Designing a minibinder against a fungal CENP-V/GFA domain protein

A binder for this site on a sordariomycete CENP-V/GFA domain-containing protein faced a problem of mixed chemistry. Nonpolar side chains lay among charges, amides and exposed backbone, and covering a polar group costs energy unless a new partner replaces the water it loses. All structures and changes in binding described here were predicted by computation, not measured.

Target sequence: MVATDPKTPGPFIPLASLAQDGWSNDDEATATCLCGTVQFAFSTQEKHILNRFVCHCADCRKLSSSMFCSAFSVPEEAVRFLRGKENVKVFQHHQTTASGKAMSNYFCATCGNLMYRTSAMQEGFYIIRLGVVDDFRLAETKLRPNMEVYIGTKVDWVPQLENMAQIGDVMALAKE

Starting binder: NAKDFLKDLAKELKGKSSSEALKIVNKARKKVEKEFKGDEKKKKKMKQAIEIALFAPKNDDFYFNQ

Backbone model:
């Protein structure tokens, strides 16, 4: 384990992946699947981050096996695989999307870890699951979500997240 | 004002590819930094609005059925 206390300054990379070679710096960070087979680096520069969000929709609940997911989007050219790209499996669907357009879900074929998605509505971008980012500190800093989406399907015991826009009320945000 | 800024941004984003949208968003982010220098609460709110404008027309995880 490279970090022992989440409150200590600098990268915090707890022992959660079977590989312990994750890293981050001023410009990039790594994401590694649970078994360590798949690893990629991505840009953490603001100019490459399209969005950062929490999603409560039914598909995300199913895919995460949890009551919501968190994700952020960067251009494909801002992502480089360090290993295991050949071990990525894809599941594509469109039947549950509001637009009817395809969503593709990318998993490590060995451990099943969902790492990123792509969307026909957001071509050229990887929608990276925040939970696979090795430096946990980034989730509270550069990659911190600033909005929740599909709050109509949020379970009632999860409170509204602080300092986040609530999607389904874009005009209320504009009034402020 | 923020309402007009968001409306103008949404118009500019309509029909744009995600690559074009990122360029528009980054231009808007720089404008917010300049326009609201010294007002951190307003800057955060406006940057948040920029990212919301991207989701409304183009993200198929986007189920705005309210």
């Amino acid at each position: 384990m490279v970090a022992t206390d989440p409150k200590t300054p600098g990268p915090f990379i707890p022992l959660a992946s079977l590989a312990q070679d994750g890293w981050s710096n001023d410009d990039e960070a790594t994401a590694t699947c649970l078994c360590g087979t798949v690893q990629f680096a991505f840009s953490t520069q603001e100019k490459h981050i399209l969005n950062r969000f929490v999603c409560h929709c039914a598909d995300c609940r199913k895919l995460s096996s949890s009551m919501f997911c968190s994700a952020f989007s960067v251009p494909e050219e801002a992502v480089r695989f360090l290993r295991g790209k050949e071990n990525v499996k894809v599941f594509q669907h469109h039947q549950t999307t509001a637009s009817g357009k395809a969503m593709s879900n990318y998993f490590c074929a060995t451990c099943g870890n969902l790492m990123y998605r792509t969307s026909a509505m957001q071509e050229g971008f990887y929608i990276i699951r925040l939970g696979v980012v090795d430096d946990f500190r980034l989730a509270e800093t550069k990659l911190r979500p600033n909005m929740e989406v599909y709050i109509g399907t949020k379970v009632d015991w999860v409170p509204q997240l602080e300092n986040m826009a609530q999607i389904g009320d874009v005009m209320a945000l504009a009034k402020e | 004002n923020a309402k007009d800024f968001l409306k103008d941004l949404a118009k500019e984003l309509k029909g744009k590819s995600s690559s074009e949208a990122l360029k528009i968003v980054n231009k808007a982010r720089k404008k917010v930094e300049k326009e609201f220098k010294g007002d951190e609460k307003k800057k955060k709110k406006m940057k948040q609005a920029i990212e919301i404008a991207l989701f409304a027309p183009k993200n198929d995880d986007f189920y705005f059925n309210q």

The 66-residue binder met the target through its second and third helices and the loop that followed them. Each round made substitutions in the current lead, initially the starting binder, and was judged against it. Residues belong to the binder unless identified as the target's.

1. The first round combined S18E/F64H. S18, in helix 2, had rested against target Q122 and F125, while the loop residue F64 had only grazed target Y150. The variant was less likely to bind, by the model, and was discarded. No reliable pose emerged. A larger, charged side chain may have been ill suited to the aromatic surface beside position 18, although F64H could also have contributed.

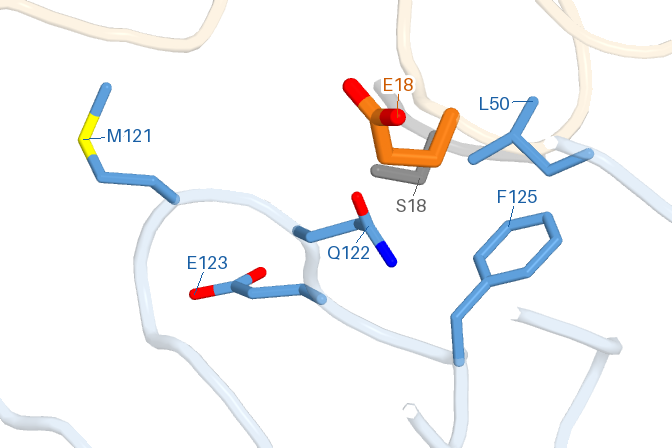
S18E is shown near target Q122 and F125, with the old side chain gray, the new one orange and target residues blue. These views use one predicted model apiece and draw its polar contacts as dashes; only those that persist from model to model count as bonds in the text.

2. Next came L6Q/F55K. L6, in helix 1, had no stable target contact, whereas F55, in helix 3, lay against target N51, M147 and V149. Predicted affinity decreased, and the starting binder was retained. The variant could not be placed with confidence. Lysine probably put a charge where a ring had covered nonpolar side chains, and glutamine at position 6 may have weakened the binder's own packing.

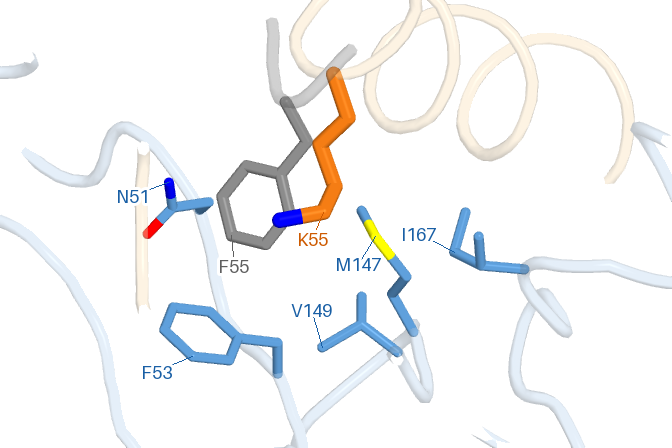
F55K is shown with target N51, F53, M147 and V149.

3. L6V/L54T altered the same noncontacting leucine, along with L54, which touched target L50 from helix 3. The pair was computed to be strongly favorable and became the current lead. T54 preserved the L50 contact and added a hydrogen bond to target N51. Elsewhere, R29 formed a salt bridge with target E46 as K47 lost one. Threonine, with a methyl and a hydroxyl, plausibly suited this boundary between nonpolar and polar surface. V6 still made no stable target contact, but an indirect contribution could not be excluded.

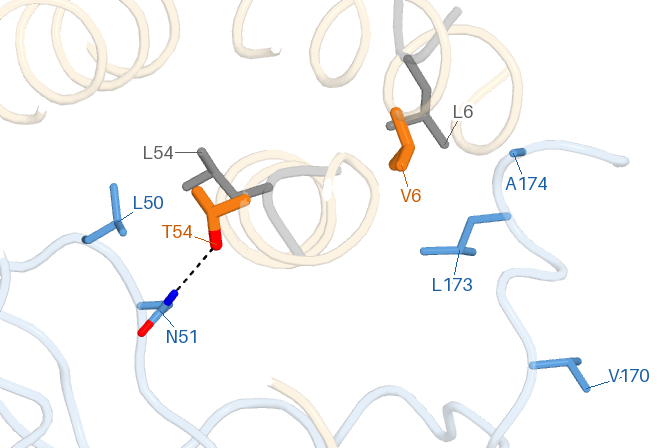
L54T and L6V are shown with target L50, N51, V170 and L173.

4. Three substitutions were combined in E51H/F55L/K58L. E51, in helix 3, had formed a salt bridge with target R52 and hydrogen bonds to that residue's backbone and to target N146. F55 had contacted target N51, F53 and M147, and the loop residue K58 had touched target M121. Predicted affinity fell sharply, so the lead stood. In a shifted pose, H51 kept the N146 bond but neither interaction with R52, L55 lost N51, and L58 made only glancing contacts. Loss of the charge pair was a likely contributor.

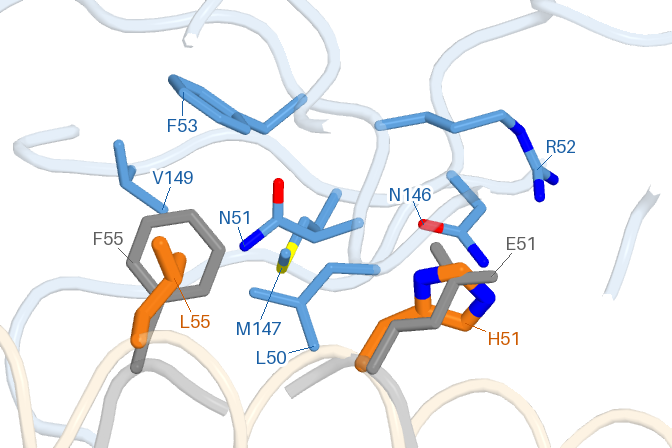
E51H and F55L are shown with target N51, R52, F53, N146 and M147.

5. In R29I/E51S/D61A, E51 was replaced together with R29 of helix 2, which had paired with target E46 and hydrogen-bonded to the backbone of target E46 and I49. D61, in the loop, had brushed target T97. The set was predicted to be strongly deleterious and was dropped. The binder moved, I29 and A61 had no lasting contacts, and S51 bonded to target N146 but not R52. Stripping polar anchors from both helices probably explained much of the loss.

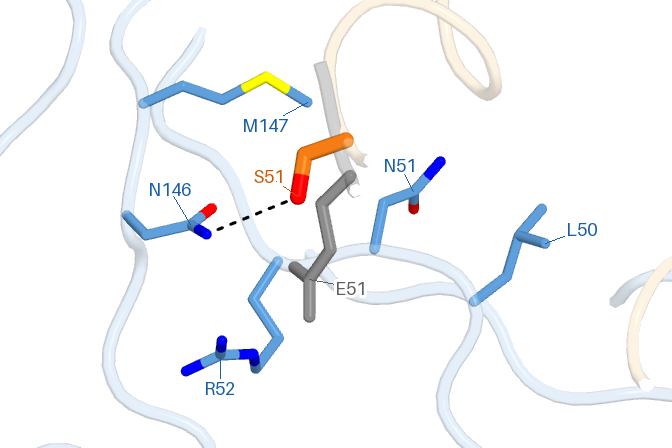
E51S is shown with target N51, R52, N146 and M147.

6. K7I/N26H/Q66L spanned the chain. K7 had bonded to the backbone of target E176, N26 to the backbone of target K47, and the terminal Q66 had rested on target M103. The model made this variant less likely to bind, and it was set aside. In the altered pose, I7 met target L173, L66 met target G168 and D169, and H26 scarcely reached target K47. The new packing apparently did not repay the lost hydrogen bonds.

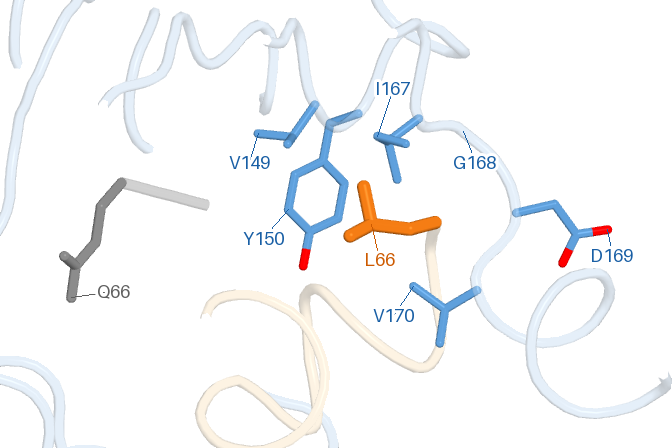
Q66L is shown near target I167, G168 and D169, with the old binder superimposed on the new pose.

7. The next combination was K3L/L22Y/Q66E. K3 had formed a salt bridge with target E176, L22 of helix 2 had nestled among target H48, L50, P75 and F125, and Q66 had touched target M103. The change was computed to be unfavorable and was not kept. The pose shifted, and L3 and E66 made no stable contacts. Y22 hydrogen-bonded to target H48 and the target K47 backbone but left L50 and F125, suggesting that tyrosine fitted this nonpolar patch less well than leucine.

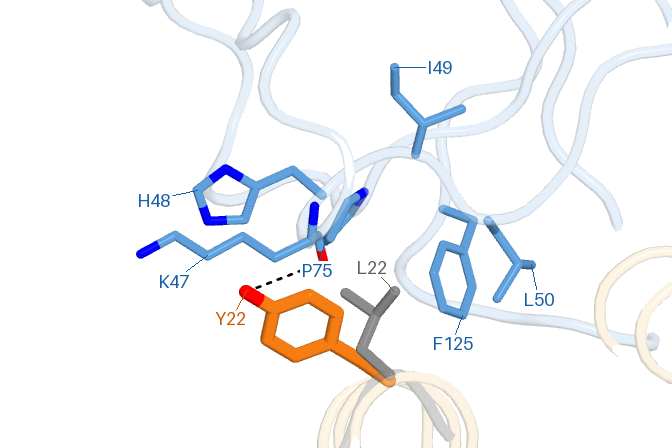
L22Y is shown with target K47, H48, L50, P75 and F125.

8. L22D/K58R replaced the same leucine and the lysine that lay against target M121. The variant was far less likely to bind, by the model, and the lead was unchanged. No dependable pose was obtained. Since K58R conserved charge, the likelier cause was a carboxylate facing target L50, P75 and F125, though the substitutions were not separated.

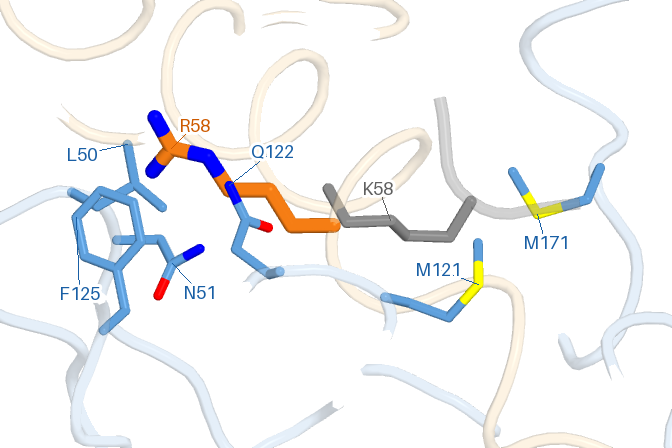
K58R is shown near target M121, Q122 and F125, with the variant superimposed on the earlier design's pose.

9. L22I/K44A exchanged that leucine for its isomer and shortened K44, which had only skimmed target N163 from helix 3. The pair was predicted to be neutral and was not adopted. The pose moved, I22 kept target H48 and L50 but lost P75 and F125, and A44 had no stable contact. Read with the tyrosine and aspartate variants, this suggested that aliphatic character at position 22 mattered more than exact shape.

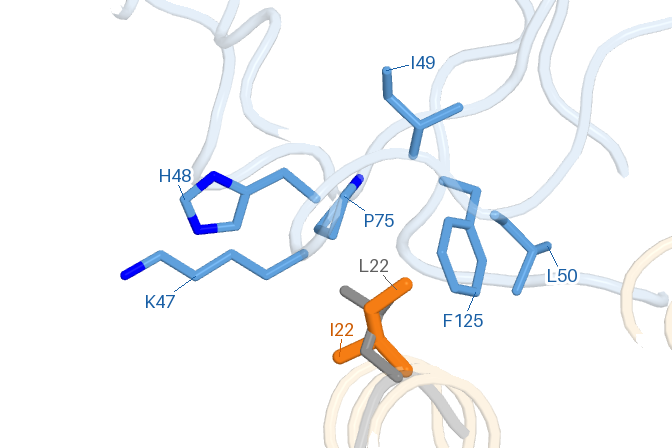
L22I is shown with target H48, L50, P75 and F125.

10. E51Q/K58F/D60S changed the partner of target R52, the lysine on target M121, and a loop aspartate that grazed target Y150. Predicted affinity decreased, and the lead was retained. After a shift in pose, Q51 merely rested against target N146, F58 lay on target Q122, and S60 made no steady contact. Glutamine resembles glutamate in size, so the lost R52 interaction pointed to a need for charge, although the other substitutions may have shared the cost.

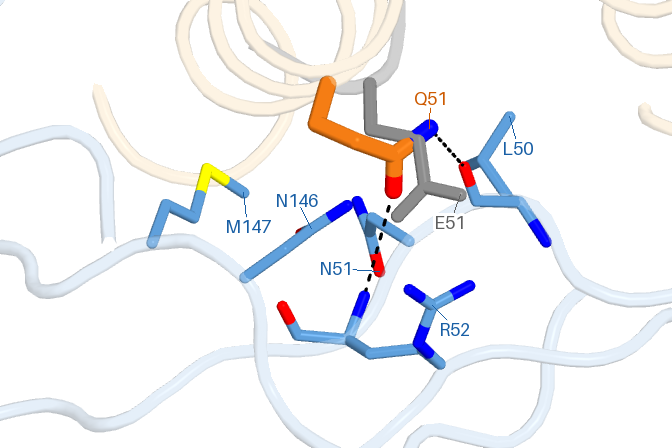
E51Q is shown with target N51, R52 and N146.

11. S18A/K47H/K58Q followed. In the current lead, S18 lay against target G124 and F125, K47 hardly reached target E46, and K58 touched target M121. The combination was predicted to be beneficial and became the new lead. A18 kept the serine's contacts, and H47 had no stable ones. In a shifted pose, Q58 hydrogen-bonded to target N51 and S73, bonded through its backbone to target S119, and contacted target Q122 and I127. An amide both donates and accepts hydrogen bonds, as the leucine, arginine and phenylalanine side chains tried here could not. This was a plausible source of the gain, but Q58 was never tested alone.

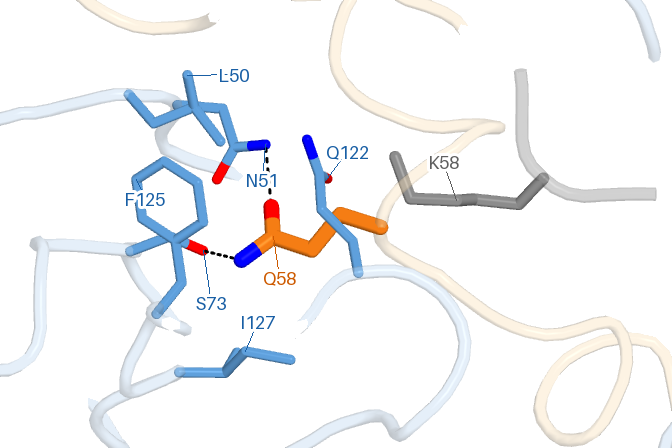
K58Q is shown with target N51, S73, Q122 and I127, with the old binder superimposed on the new pose.

12. A21I/E51L/F62E was made in the new lead, where A21 touched target F125, E51 still paired with target R52, and F62 lay on target D59 and R117. The set was computed to be unfavorable and was rejected. I21 kept the F125 contact, and E62 had no stable partner. L51 rested on target N51 and N146 but could form neither side-chain hydrogen bonds nor a salt bridge, probably a poor exchange in such polar surroundings.

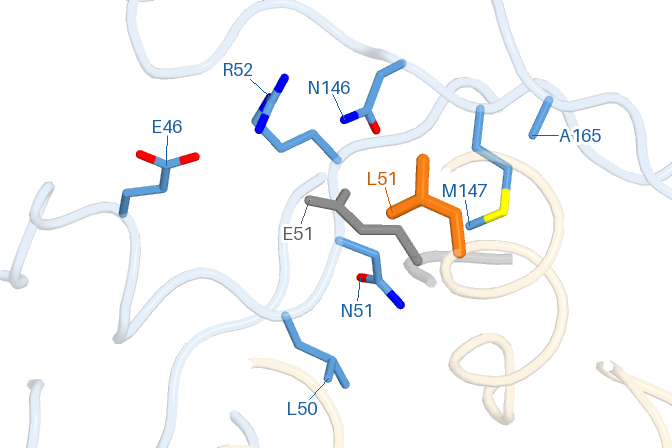
E51L is shown with target N51, R52 and N146.

13. R29H/T54F/D60W introduced rings at polar positions. R29 had engaged target E46 and the nearby backbone, T54 had contacted target L50 and N51, and D60 had, in this lead, hydrogen-bonded to target S99. Predicted affinity dropped steeply, and the lead stayed in place. No trustworthy pose was found, so the cause could not be assigned. Each substitution plausibly disrupted hydrogen bonding, and phenylalanine may also have crowded the space that threonine occupied.

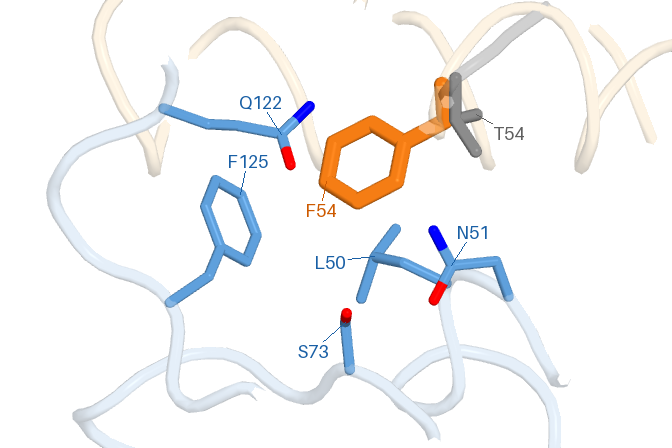
T54F is shown with target L50, N51, S73 and F125.

14. In A18G/D61E/Y63W, the old residues had touched target G124 and F125 (A18), target T97 (D61), and target M103 and Y150 (Y63). The variant was less likely to bind, by the model, and was not carried forward. G18 barely met the surface, E61 gained a salt bridge with target R117, and W63 moved to target M171. The new charge pair apparently failed to offset the lost packing, and glycine may also have destabilized helix 2.

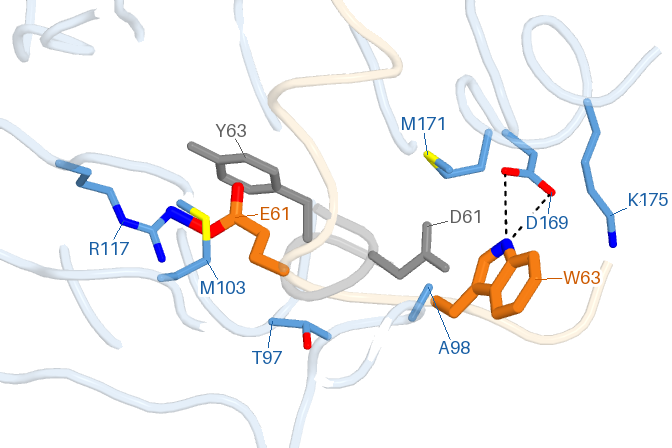
D61E and Y63W are shown with target T97, M103, R117 and M171.

15. E51S/N59H revisited the partner of target R52 and changed a loop asparagine that brushed target Y150. The pair was predicted to be deleterious, leaving the lead unchanged. H59 gained contact with target F53. S51 kept the hydrogen bond to target N146 but lost R52, while I52 lost target M147. Every variant lacking E51 had fared worse, which suggested that its salt bridge mattered, although each also carried other substitutions.

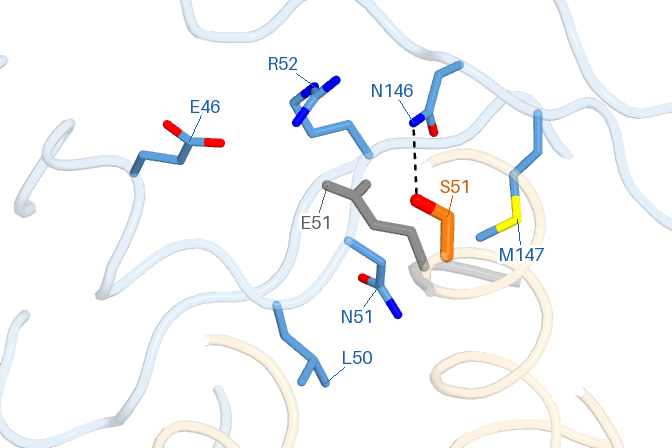
E51S is shown with target R52, N146 and M147.

The best design was the lead from round 11, carrying L6V/S18A/K47H/L54T/K58Q. Its interface was modelled with confidence, and it was predicted to be far more likely to bind than the starting binder.

Final binder: NAKDFVKDLAKELKGKSASEALKIVNKARKKVEKEFKGDEKKKKKMHQAIEIATFAPQNDDFYFNQ

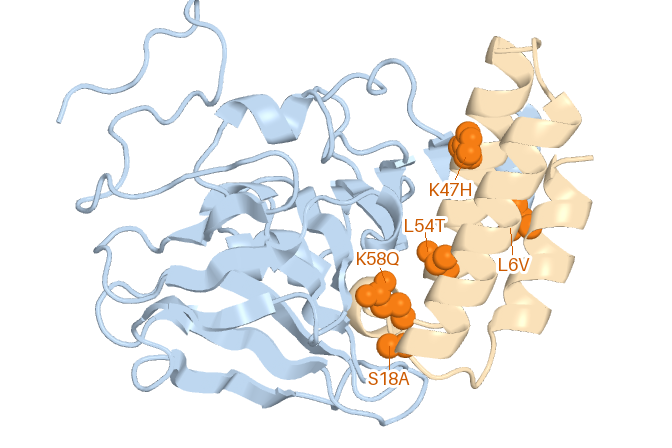
The final complex is shown with the target pale blue, the binder pale orange and the side chains that differ from the start as orange spheres.

For this target, the predictions favored nonpolar packing bordered by well-matched polar groups. The packing came from a small residue at position 18 beside target F125, leucine or isoleucine at 22 against target L50, and F55 over target F53, M147 and V149. I52, never varied, covered target M147, A165, I167 and L173, and Y63 lay on target M103 and Y150. The favored polar groups were arginine at 29 for target E46 and its neighboring backbone, glutamate at 51 for target R52, and threonine at 54 and glutamine at 58 around target N51, supported by hydrogen bonds from N26 and D60.

The predictions argued against charge at positions 18, 22 and 55, glycine at 18, large rings at 22 and 54, and replacement of R29 or E51. Because substitutions were always tested in groups, these preferences remained inferences.